Designing a minibinder for CheW, trial by trial

The surface our binder covers on the bacterial chemotaxis protein CheW spans a proline-containing loop, neighboring strands with exposed nonpolar side chains, and an acidic helix near the end of the chain.

The target sequence: MAKLDQQQNNLSRIEGKYLMFSLNGEEYGIGILKVKEIIGIMPVTTIPQTPDFVKGVFNLRGKVIPVIDLKVCFGMPSGDYNDRTAIIVTELKTETQLHTMGMVVDSVSEVKPIKAGEIGAPPAFGVSVAVGCILGMAKSDGKVRILLNIDKVLKNEETASLDQAA

The starting binder, with 88 residues and three helices: SSSSSSSKKKAALRFLFFMAFLLIIEYGLTEEEVDELIDKHKDAFRKYLNKKLDEDIDEDDIEEIIKKFKKYAKWILKVIEKVKEQQQ

Computed backbone of the complex, before any changes:
Amino acid sequence: MAKLDQQQNNLSRIEGKYLMFSLNGEEYGIGILKVKEIIGIMPVTTIPQTPDFVKGVFNLRGKVIPVIDLKVCFGMPSGDYNDRTAIIVTELKTETQLHTMGMVVDSVSEVKPIKAGEIGAPPAFGVSVAVGCILGMAKSDGKVRILLNIDKVLKNEETASLDQAA
Amino acid sequence: SSSSSSSKKKAALRFLFFMAFLLIIEYGLTEEEVDELIDKHKDAFRKYLNKKLDEDIDEDDIEEIIKKFKKYAKWILKVIEKVKEQQQ
């Protein structure tokens, strides 16, 4: 009884509206409240001596916005950009502050409400995305989507960079 | 071993440089403010690296890292200025 109530409370915390997007044919979602806007891919100014997942910066209406490539962040093969390639401009919360950041994805599809009953446990293994970045898996409309906690991406990248160097 | 330790230092520095870059952008820090923050927080900087590398970074190494970090930060500030000018 208490465990079921706690599971329902946890699932209700992650239900809501998600922006769905694609990385290498797999579908992912991030909470719509994290999204400031979506723009098509554009040239960015590269920044040397940053990790490979950092693509650079661009000017968005007078504000300098850093851009990261989510496929590189998750250790996925990254290819050439095309007409569907998009930048999702988000606000990420770390332990200390908010960061505005663009995230390159293969394509953006829709905003979809996800109900608690559609959410299952995160996968134990067999996915490219680090488990610490996964809120859960949503099954809806015959599709399976990985719901991401985008606030964890930079922390996960710090650990992965050190492990790769070792 | 020493090669592995050197590679770990480079990876940690690249990530730290990116996090500093995020702070510079978000708070609009000036060159003087960046220099002051680096000097004021040298011990915190050393503790961070010691923790991430699981070793005790000696004083000469930390001074060298700080020099590189300040040079990088000055370069980043110039890049930010140029990018802001592109929307005139």

All structures and binding outcomes here are a model's predictions, and none is measured at the bench. Each trial mutates the current lead, the best binder so far, and is compared with it.

Problem. What is the verdict on S7→A/K52→Q?

Solution. Predicted neutral, so the starting design stays. In the first helix, alanine touches CheW's A165 just as serine does. In the second, glutamine keeps lysine's contact with target L162 but, having no charge, gives up the salt bridge to E158. That bridge seems dispensable here.

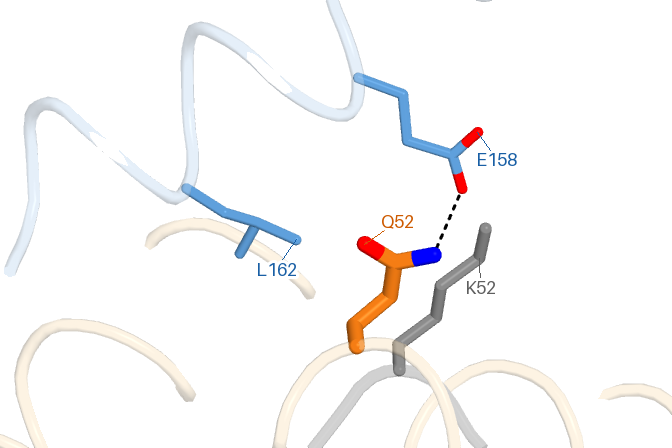
K52→Q beside CheW's E158 and L162, with the old side chain gray, the new one orange and target residues blue. In every panel, a dashed line is a polar contact in that particular model; a bond that most other predictions lack is treated as absent in the text.

Problem. Is the F21→M variant going to bind CheW worse?

Solution. No, it is predicted to bind better, and it becomes the current lead. Both side chains reach from the first helix to target I47 and V57. Nearby, binder F18 gains contact with CheW's I68 and M101, and binder I25 with its P66. Replacing a rigid ring with flexible methionine may let the helix settle more snugly.

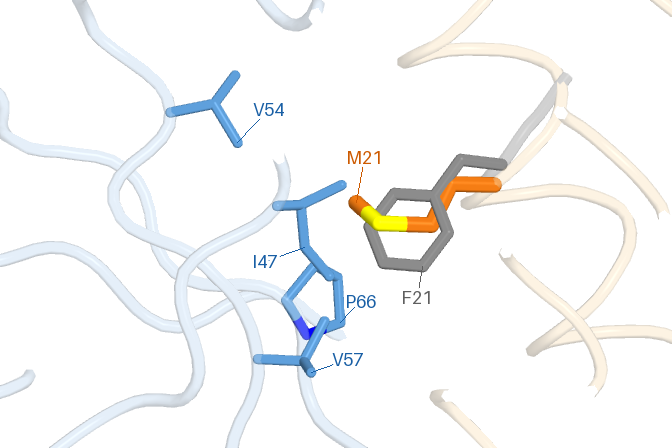
F21→M among CheW's I47, V54, V57 and P66.

Problem. Is the K8→L/L22→N variant a weaker or stronger partner for CheW?

Solution. Far weaker, the prediction says, and we discard it. Beforehand, the first helix sets K8 against target A166 and L22 against target P66, H99 and M101. Afterward, the binder cannot be placed reliably. Polar asparagine on a largely nonpolar patch is a plausible cause, but the two mutations are not separated.

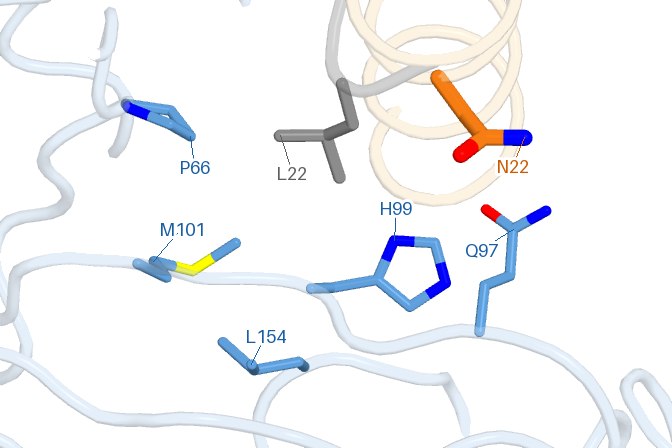
L22→N with CheW's P66, H99 and M101.

Problem. If we make A20→F/L23→K, do we lose affinity?

Solution. No, we gain predicted affinity, and both mutations carry forward. Position 20, in the first helix, has no steady contact with CheW before or after. Binder L23 grazes target Q97, whereas lysine finds no lasting partner. Binder S7 also leaves target A165, and binder F18 leaves I68 and M101. The contacts do not explain this gain.

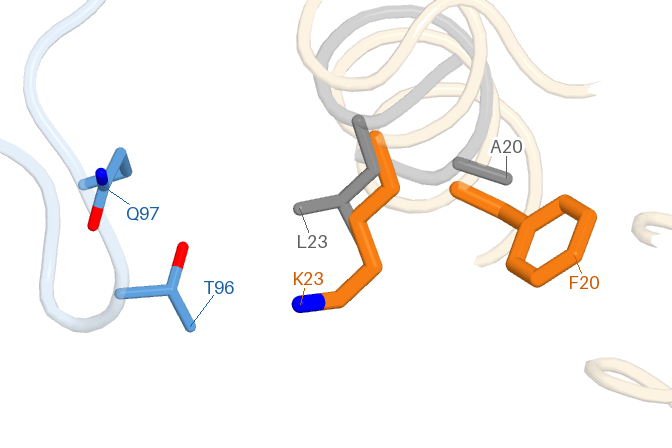
A20→F/L23→K near CheW's T96 and Q97.

Problem. Assume L16→A/W75→R is introduced. Is binding predicted to drop?

Solution. Yes, it is predicted to drop, so the current lead stands. Neither residue at binder position 16 steadily touches CheW. In the third helix, arginine meets target P48 as tryptophan does, while binder F18 loses target P51. Aromatic rings stack well on proline, so arginine may be a poorer substitute, though the alanine could also matter.

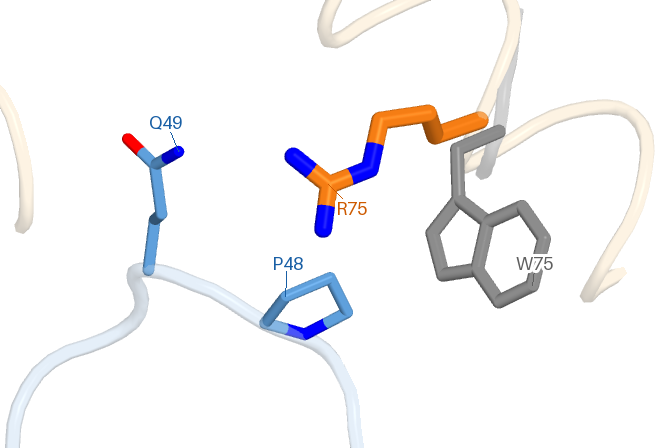
W75→R beside CheW's P48 and Q49.

Problem. What is the verdict on F15→Y/L22→Y?

Solution. Strongly detrimental to predicted binding, and neither is kept. In the first helix, F15 lies against target P51, F53 and E158. Tyrosine retains only F53 of these, adding T159 and a hydrogen bond to the L154 backbone. Binder Y22 keeps leucine's partners, P66, H99 and M101. Extra bulk or polarity may fit poorly at either position, despite the new bond.

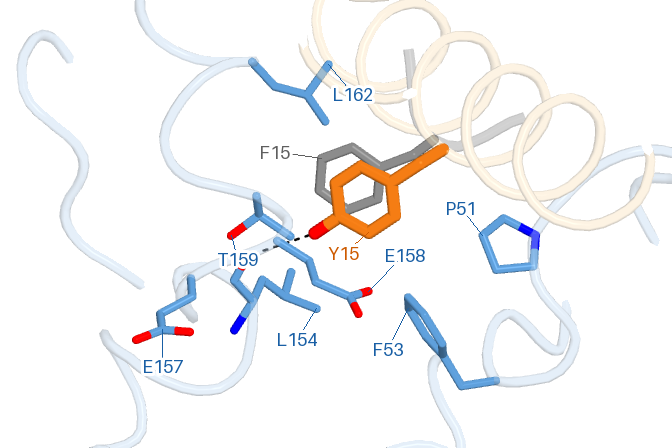
F15→Y among CheW's P51, F53, L154, E158 and T159.

Problem. Is the A44→I variant going to bind worse?

Solution. No, about equally in the model, and we keep alanine. This second-helix position makes no sustained contact with CheW in either form, so a larger nonpolar side chain presumably has nothing there to grip. A salt bridge appears between binder K52 and target E158, without evident benefit.

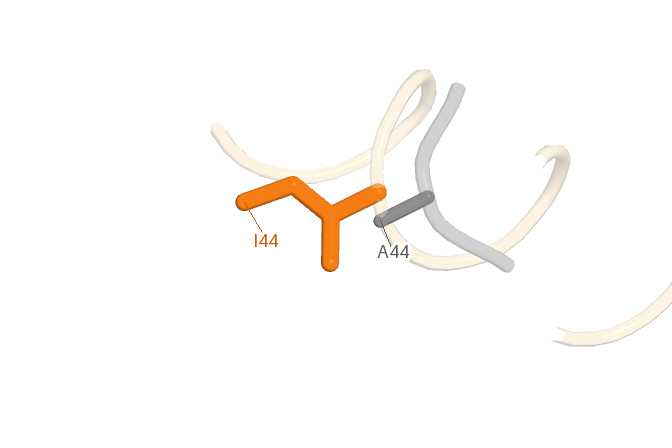
A44→I, with no CheW residue close enough to be drawn.

Problem. Is the V83→L variant a weaker or stronger partner?

Solution. Neither, by the prediction, so valine stays. From the third helix, V83 touches target T45, F58 and N59. Leucine rests on V57 and F58 and preserves the backbone hydrogen bond to N59. Binder K84 loses its own bond to N59, while other contacts form, including binder M19 with target L162. Gains and losses may cancel.

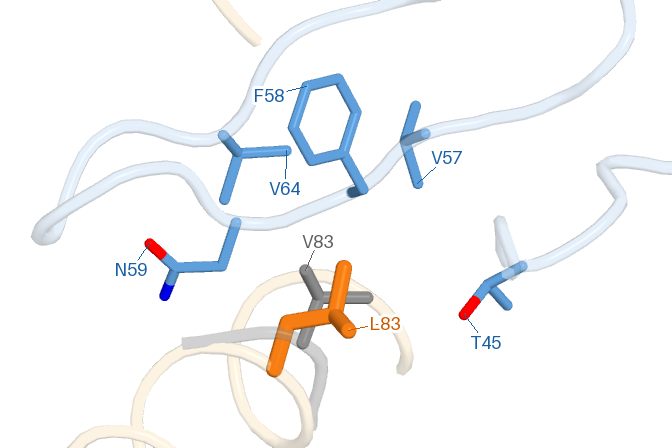
V83→L among CheW's T45, V57, F58 and N59.

Problem. If we make F17→Y/L22→H, do we lose affinity?

Solution. Yes, predicted affinity falls steeply, and we drop the pair. In the first helix, F17 touches target Q49 and T50, while tyrosine reaches only Q49. Histidine keeps leucine's contacts with target P66 and H99 but loses M101. New hydrogen bonds elsewhere do not compensate. Asparagine, tyrosine and histidine at binder position 22 all accompany large losses, suggesting that polar groups suit it poorly, though none is tested alone.

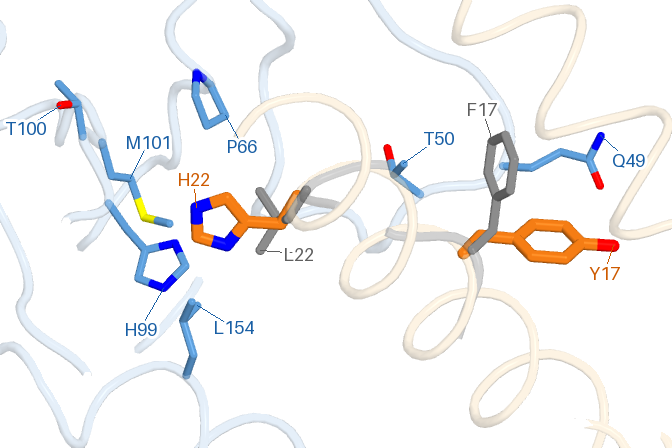
F17→Y/L22→H with CheW's Q49, T50, P66, H99 and M101.

Problem. Assume F15→M/L16→M/F17→N/L22→I is introduced. Is binding predicted to drop?

Solution. No, it is predicted to rise, and all four first-helix mutations enter the current lead. M15 keeps phenylalanine's contacts with target P51, F53 and E158, while position 16 still lacks a steady partner. N17 trades packing against target Q49 and T50 for a hydrogen bond to the Q49 backbone. I22 holds target H99 and exchanges P66 and M101 for L162. Keeping 15 and 22 nonpolar while offering the loop an amide may help, but no single mutation can take the credit.

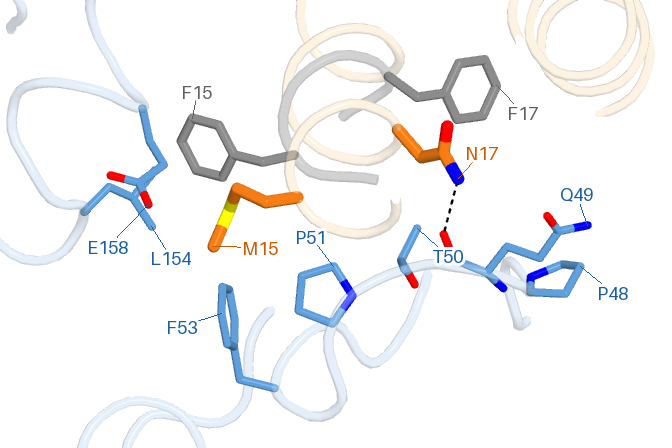
F15→M/F17→N beside CheW's Q49, T50, P51, F53 and E158.

Problem. What is the verdict on M15→E/K23→Y/I25→Q/K52→R?

Solution. Severely detrimental in the model, and we reject the set. Glutamate at 15 leaves target P51 and F53 and sits near the negative E157 and E158. Arginine at 52 loses the salt bridges that lysine now makes to those residues. Tyrosine at 23 loses lysine's hydrogen bond to the target L162 backbone, and glutamine at 25 shifts from target V64 to P66. Charge repulsion probably contributes, although any of the four could do harm.

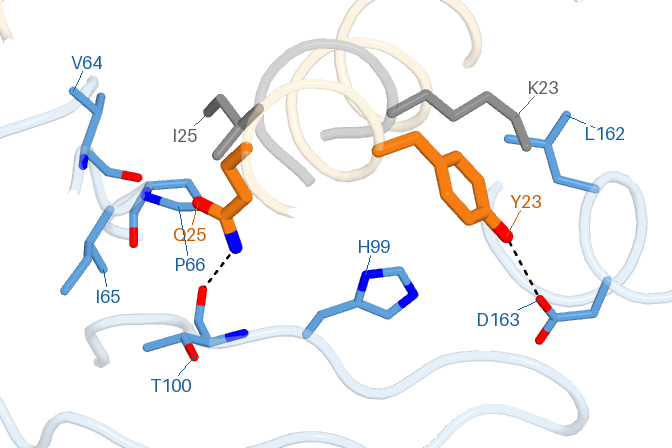
K23→Y/I25→Q with CheW's V64, P66 and L162.

Problem. Is the R14→K variant going to bind worse?

Solution. No, it is expected to bind about equally, and arginine stays. Both side chains extend from the first helix along target Q49, T50 and P51, but only arginine forms a salt bridge with D52. Packing along this loop may matter more than pairing the charges.

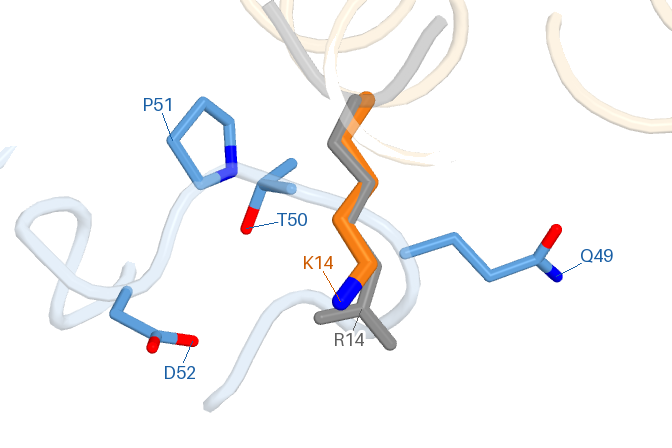
R14→K beside CheW's Q49, T50, P51 and D52.

Problem. Is the I22→P variant a weaker or stronger partner?

Solution. Much weaker, by the prediction, so we keep isoleucine. I22 nestles against target H99 and L162, whereas the proline variant has no dependable bound arrangement. Proline lacks the backbone hydrogen needed for helical hydrogen bonding, so it probably distorts the first helix within the binding face.

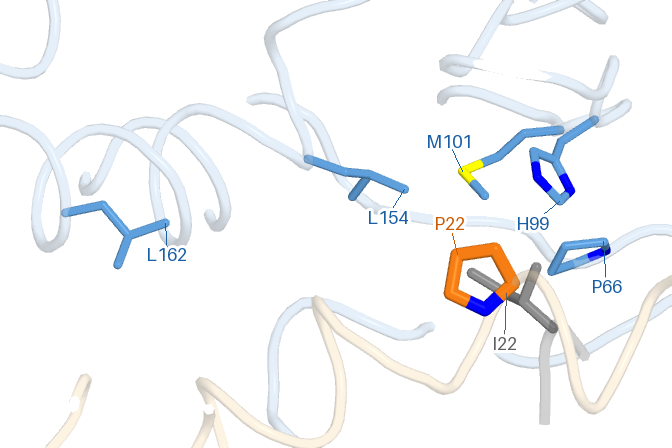
I22→P with CheW's P66, H99, M101 and L162.

Problem. If we make E26→L, do we lose affinity?

Solution. No, computed affinity is kept, and the current lead is unchanged. In the first helix, E26 touches target H99 and hydrogen-bonds to the T100 backbone. Leucine cannot make that bond and meets Q97 instead. Other contacts shift, with binder M16 reaching target L162, which may offset the loss.

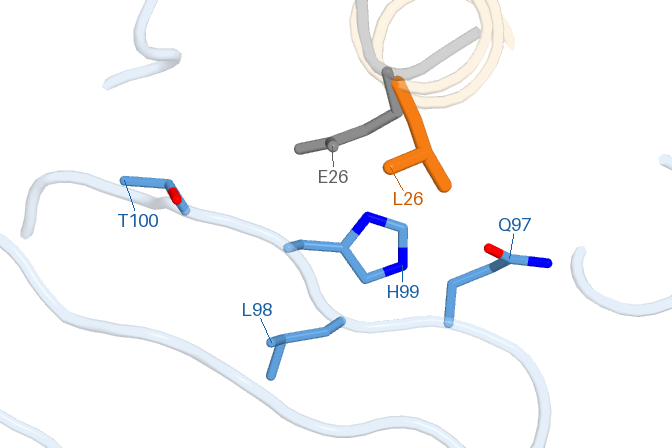
E26→L near CheW's Q97, H99 and T100.

Problem. Assume R14→Y/K23→Q/Y48→H/Q86→S is introduced. Is binding predicted to drop?

Solution. Yes, a drop is predicted, and none carries forward. Tyrosine at 14 keeps the loop packing without the salt bridge to target D52. Binder positions 23 and 86 lose backbone-mediated hydrogen bonds with target L162 and N59, respectively. Position 48, in the second helix, only brushes target E158 either way. Since R14→K loses the same bridge harmlessly, the cause probably goes beyond that bridge.

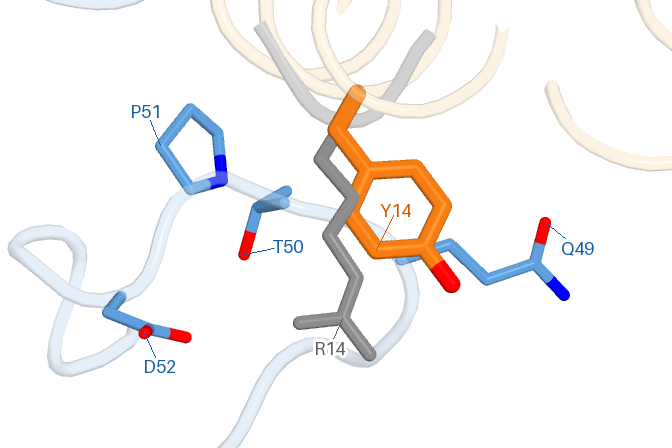
R14→Y beside CheW's Q49, T50, P51 and D52.

Problem. What is the verdict on H41→N?

Solution. Predicted beneficial, and this becomes the current lead. In the second helix, histidine just skims target Q164, whereas asparagine sits against A165. Binder K23 moves its packing from target L162 to D163 and bonds to that backbone, while binder Y27 reaches target A166. The smaller side chain may let CheW's terminal helix lie closer.

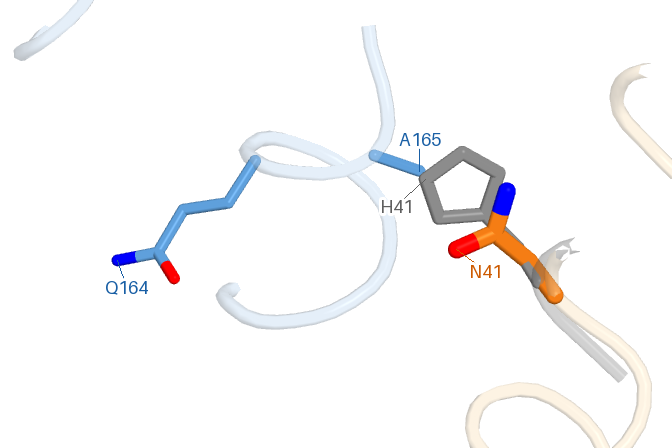
H41→N beside CheW's Q164 and A165.

Problem. On this current lead, is the R14→K variant going to bind worse?

Solution. No, modelled binding is about equal, and we retain arginine. Lysine again follows target Q49, T50 and P51 without bridging to D52, while binder E26 gains a hydrogen bond to target H99. The bridge looks optional in this background too.

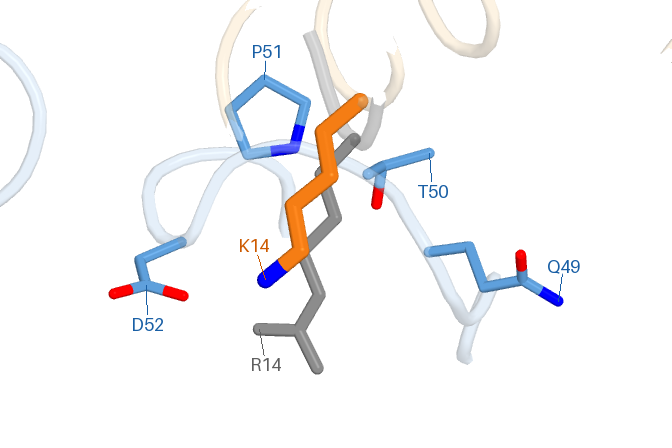
R14→K with CheW's Q49 through D52.

Problem. Is the R14→K/Q87→Y variant a weaker or stronger partner?

Solution. Apparently neither, as computed, so we adopt neither mutation. Lysine keeps the loop contacts and loses target D52 as before. In the binder's tail, Q87 has no steady partner, while tyrosine reaches target N59, R61 and G62. Added contact need not help, perhaps because pinning down a loose end has its own cost.

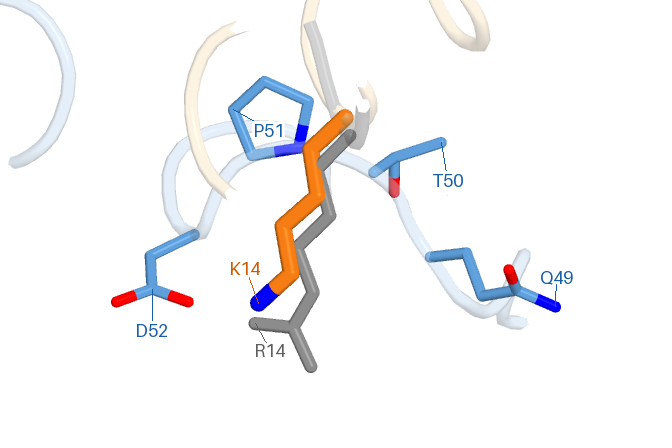
R14→K alongside CheW's Q49, T50, P51 and D52.

The best design carries F15→M/L16→M/F17→N/A20→F/F21→M/L22→I/L23→K/H41→N. It is predicted to bind far better than the start, with a confidently modelled interface.

Its sequence: SSSSSSSKKKAALRMMNFMFMIKIIEYGLTEEEVDELIDKNKDAFRKYLNKKLDEDIDEDDIEEIIKKFKKYAKWILKVIEKVKEQQQ

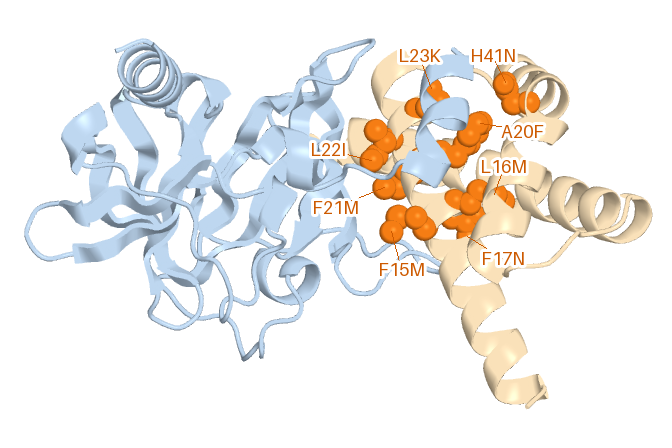
The whole final complex, with CheW pale blue, the binder pale orange and side chains that differ from the start as orange spheres.

What, then, does CheW want from a binder? The predictions favor a first helix with a nonpolar face: M15 on target P51 and F53, F18 on the patch around F53 and V54, M21 on I47 and V57, leucine or isoleucine at 22 by H99, and I25 on V64 and P66. Among these, only methionine at 21 shows a benefit in isolation. Polar residues flank that face, with arginine or lysine at 14 along the target loop, N17 bonding to the backbone of target Q49, and K23 pairing with target D163.

In the second helix, the predictions favor asparagine over histidine at 41, against CheW's A165. In the third, the best design keeps aromatic Y72 and W75 by target P48, and backbone hydrogen bonds from V83 and K84 to target N59, with leucine tolerated at 83.

The clearest thing to avoid is proline at binder position 22. Combined mutations also argue, less firmly, against polar or aromatic residues there, tyrosine at 15, arginine at 75, and a negative charge at 15 beside CheW's acidic E157 and E158.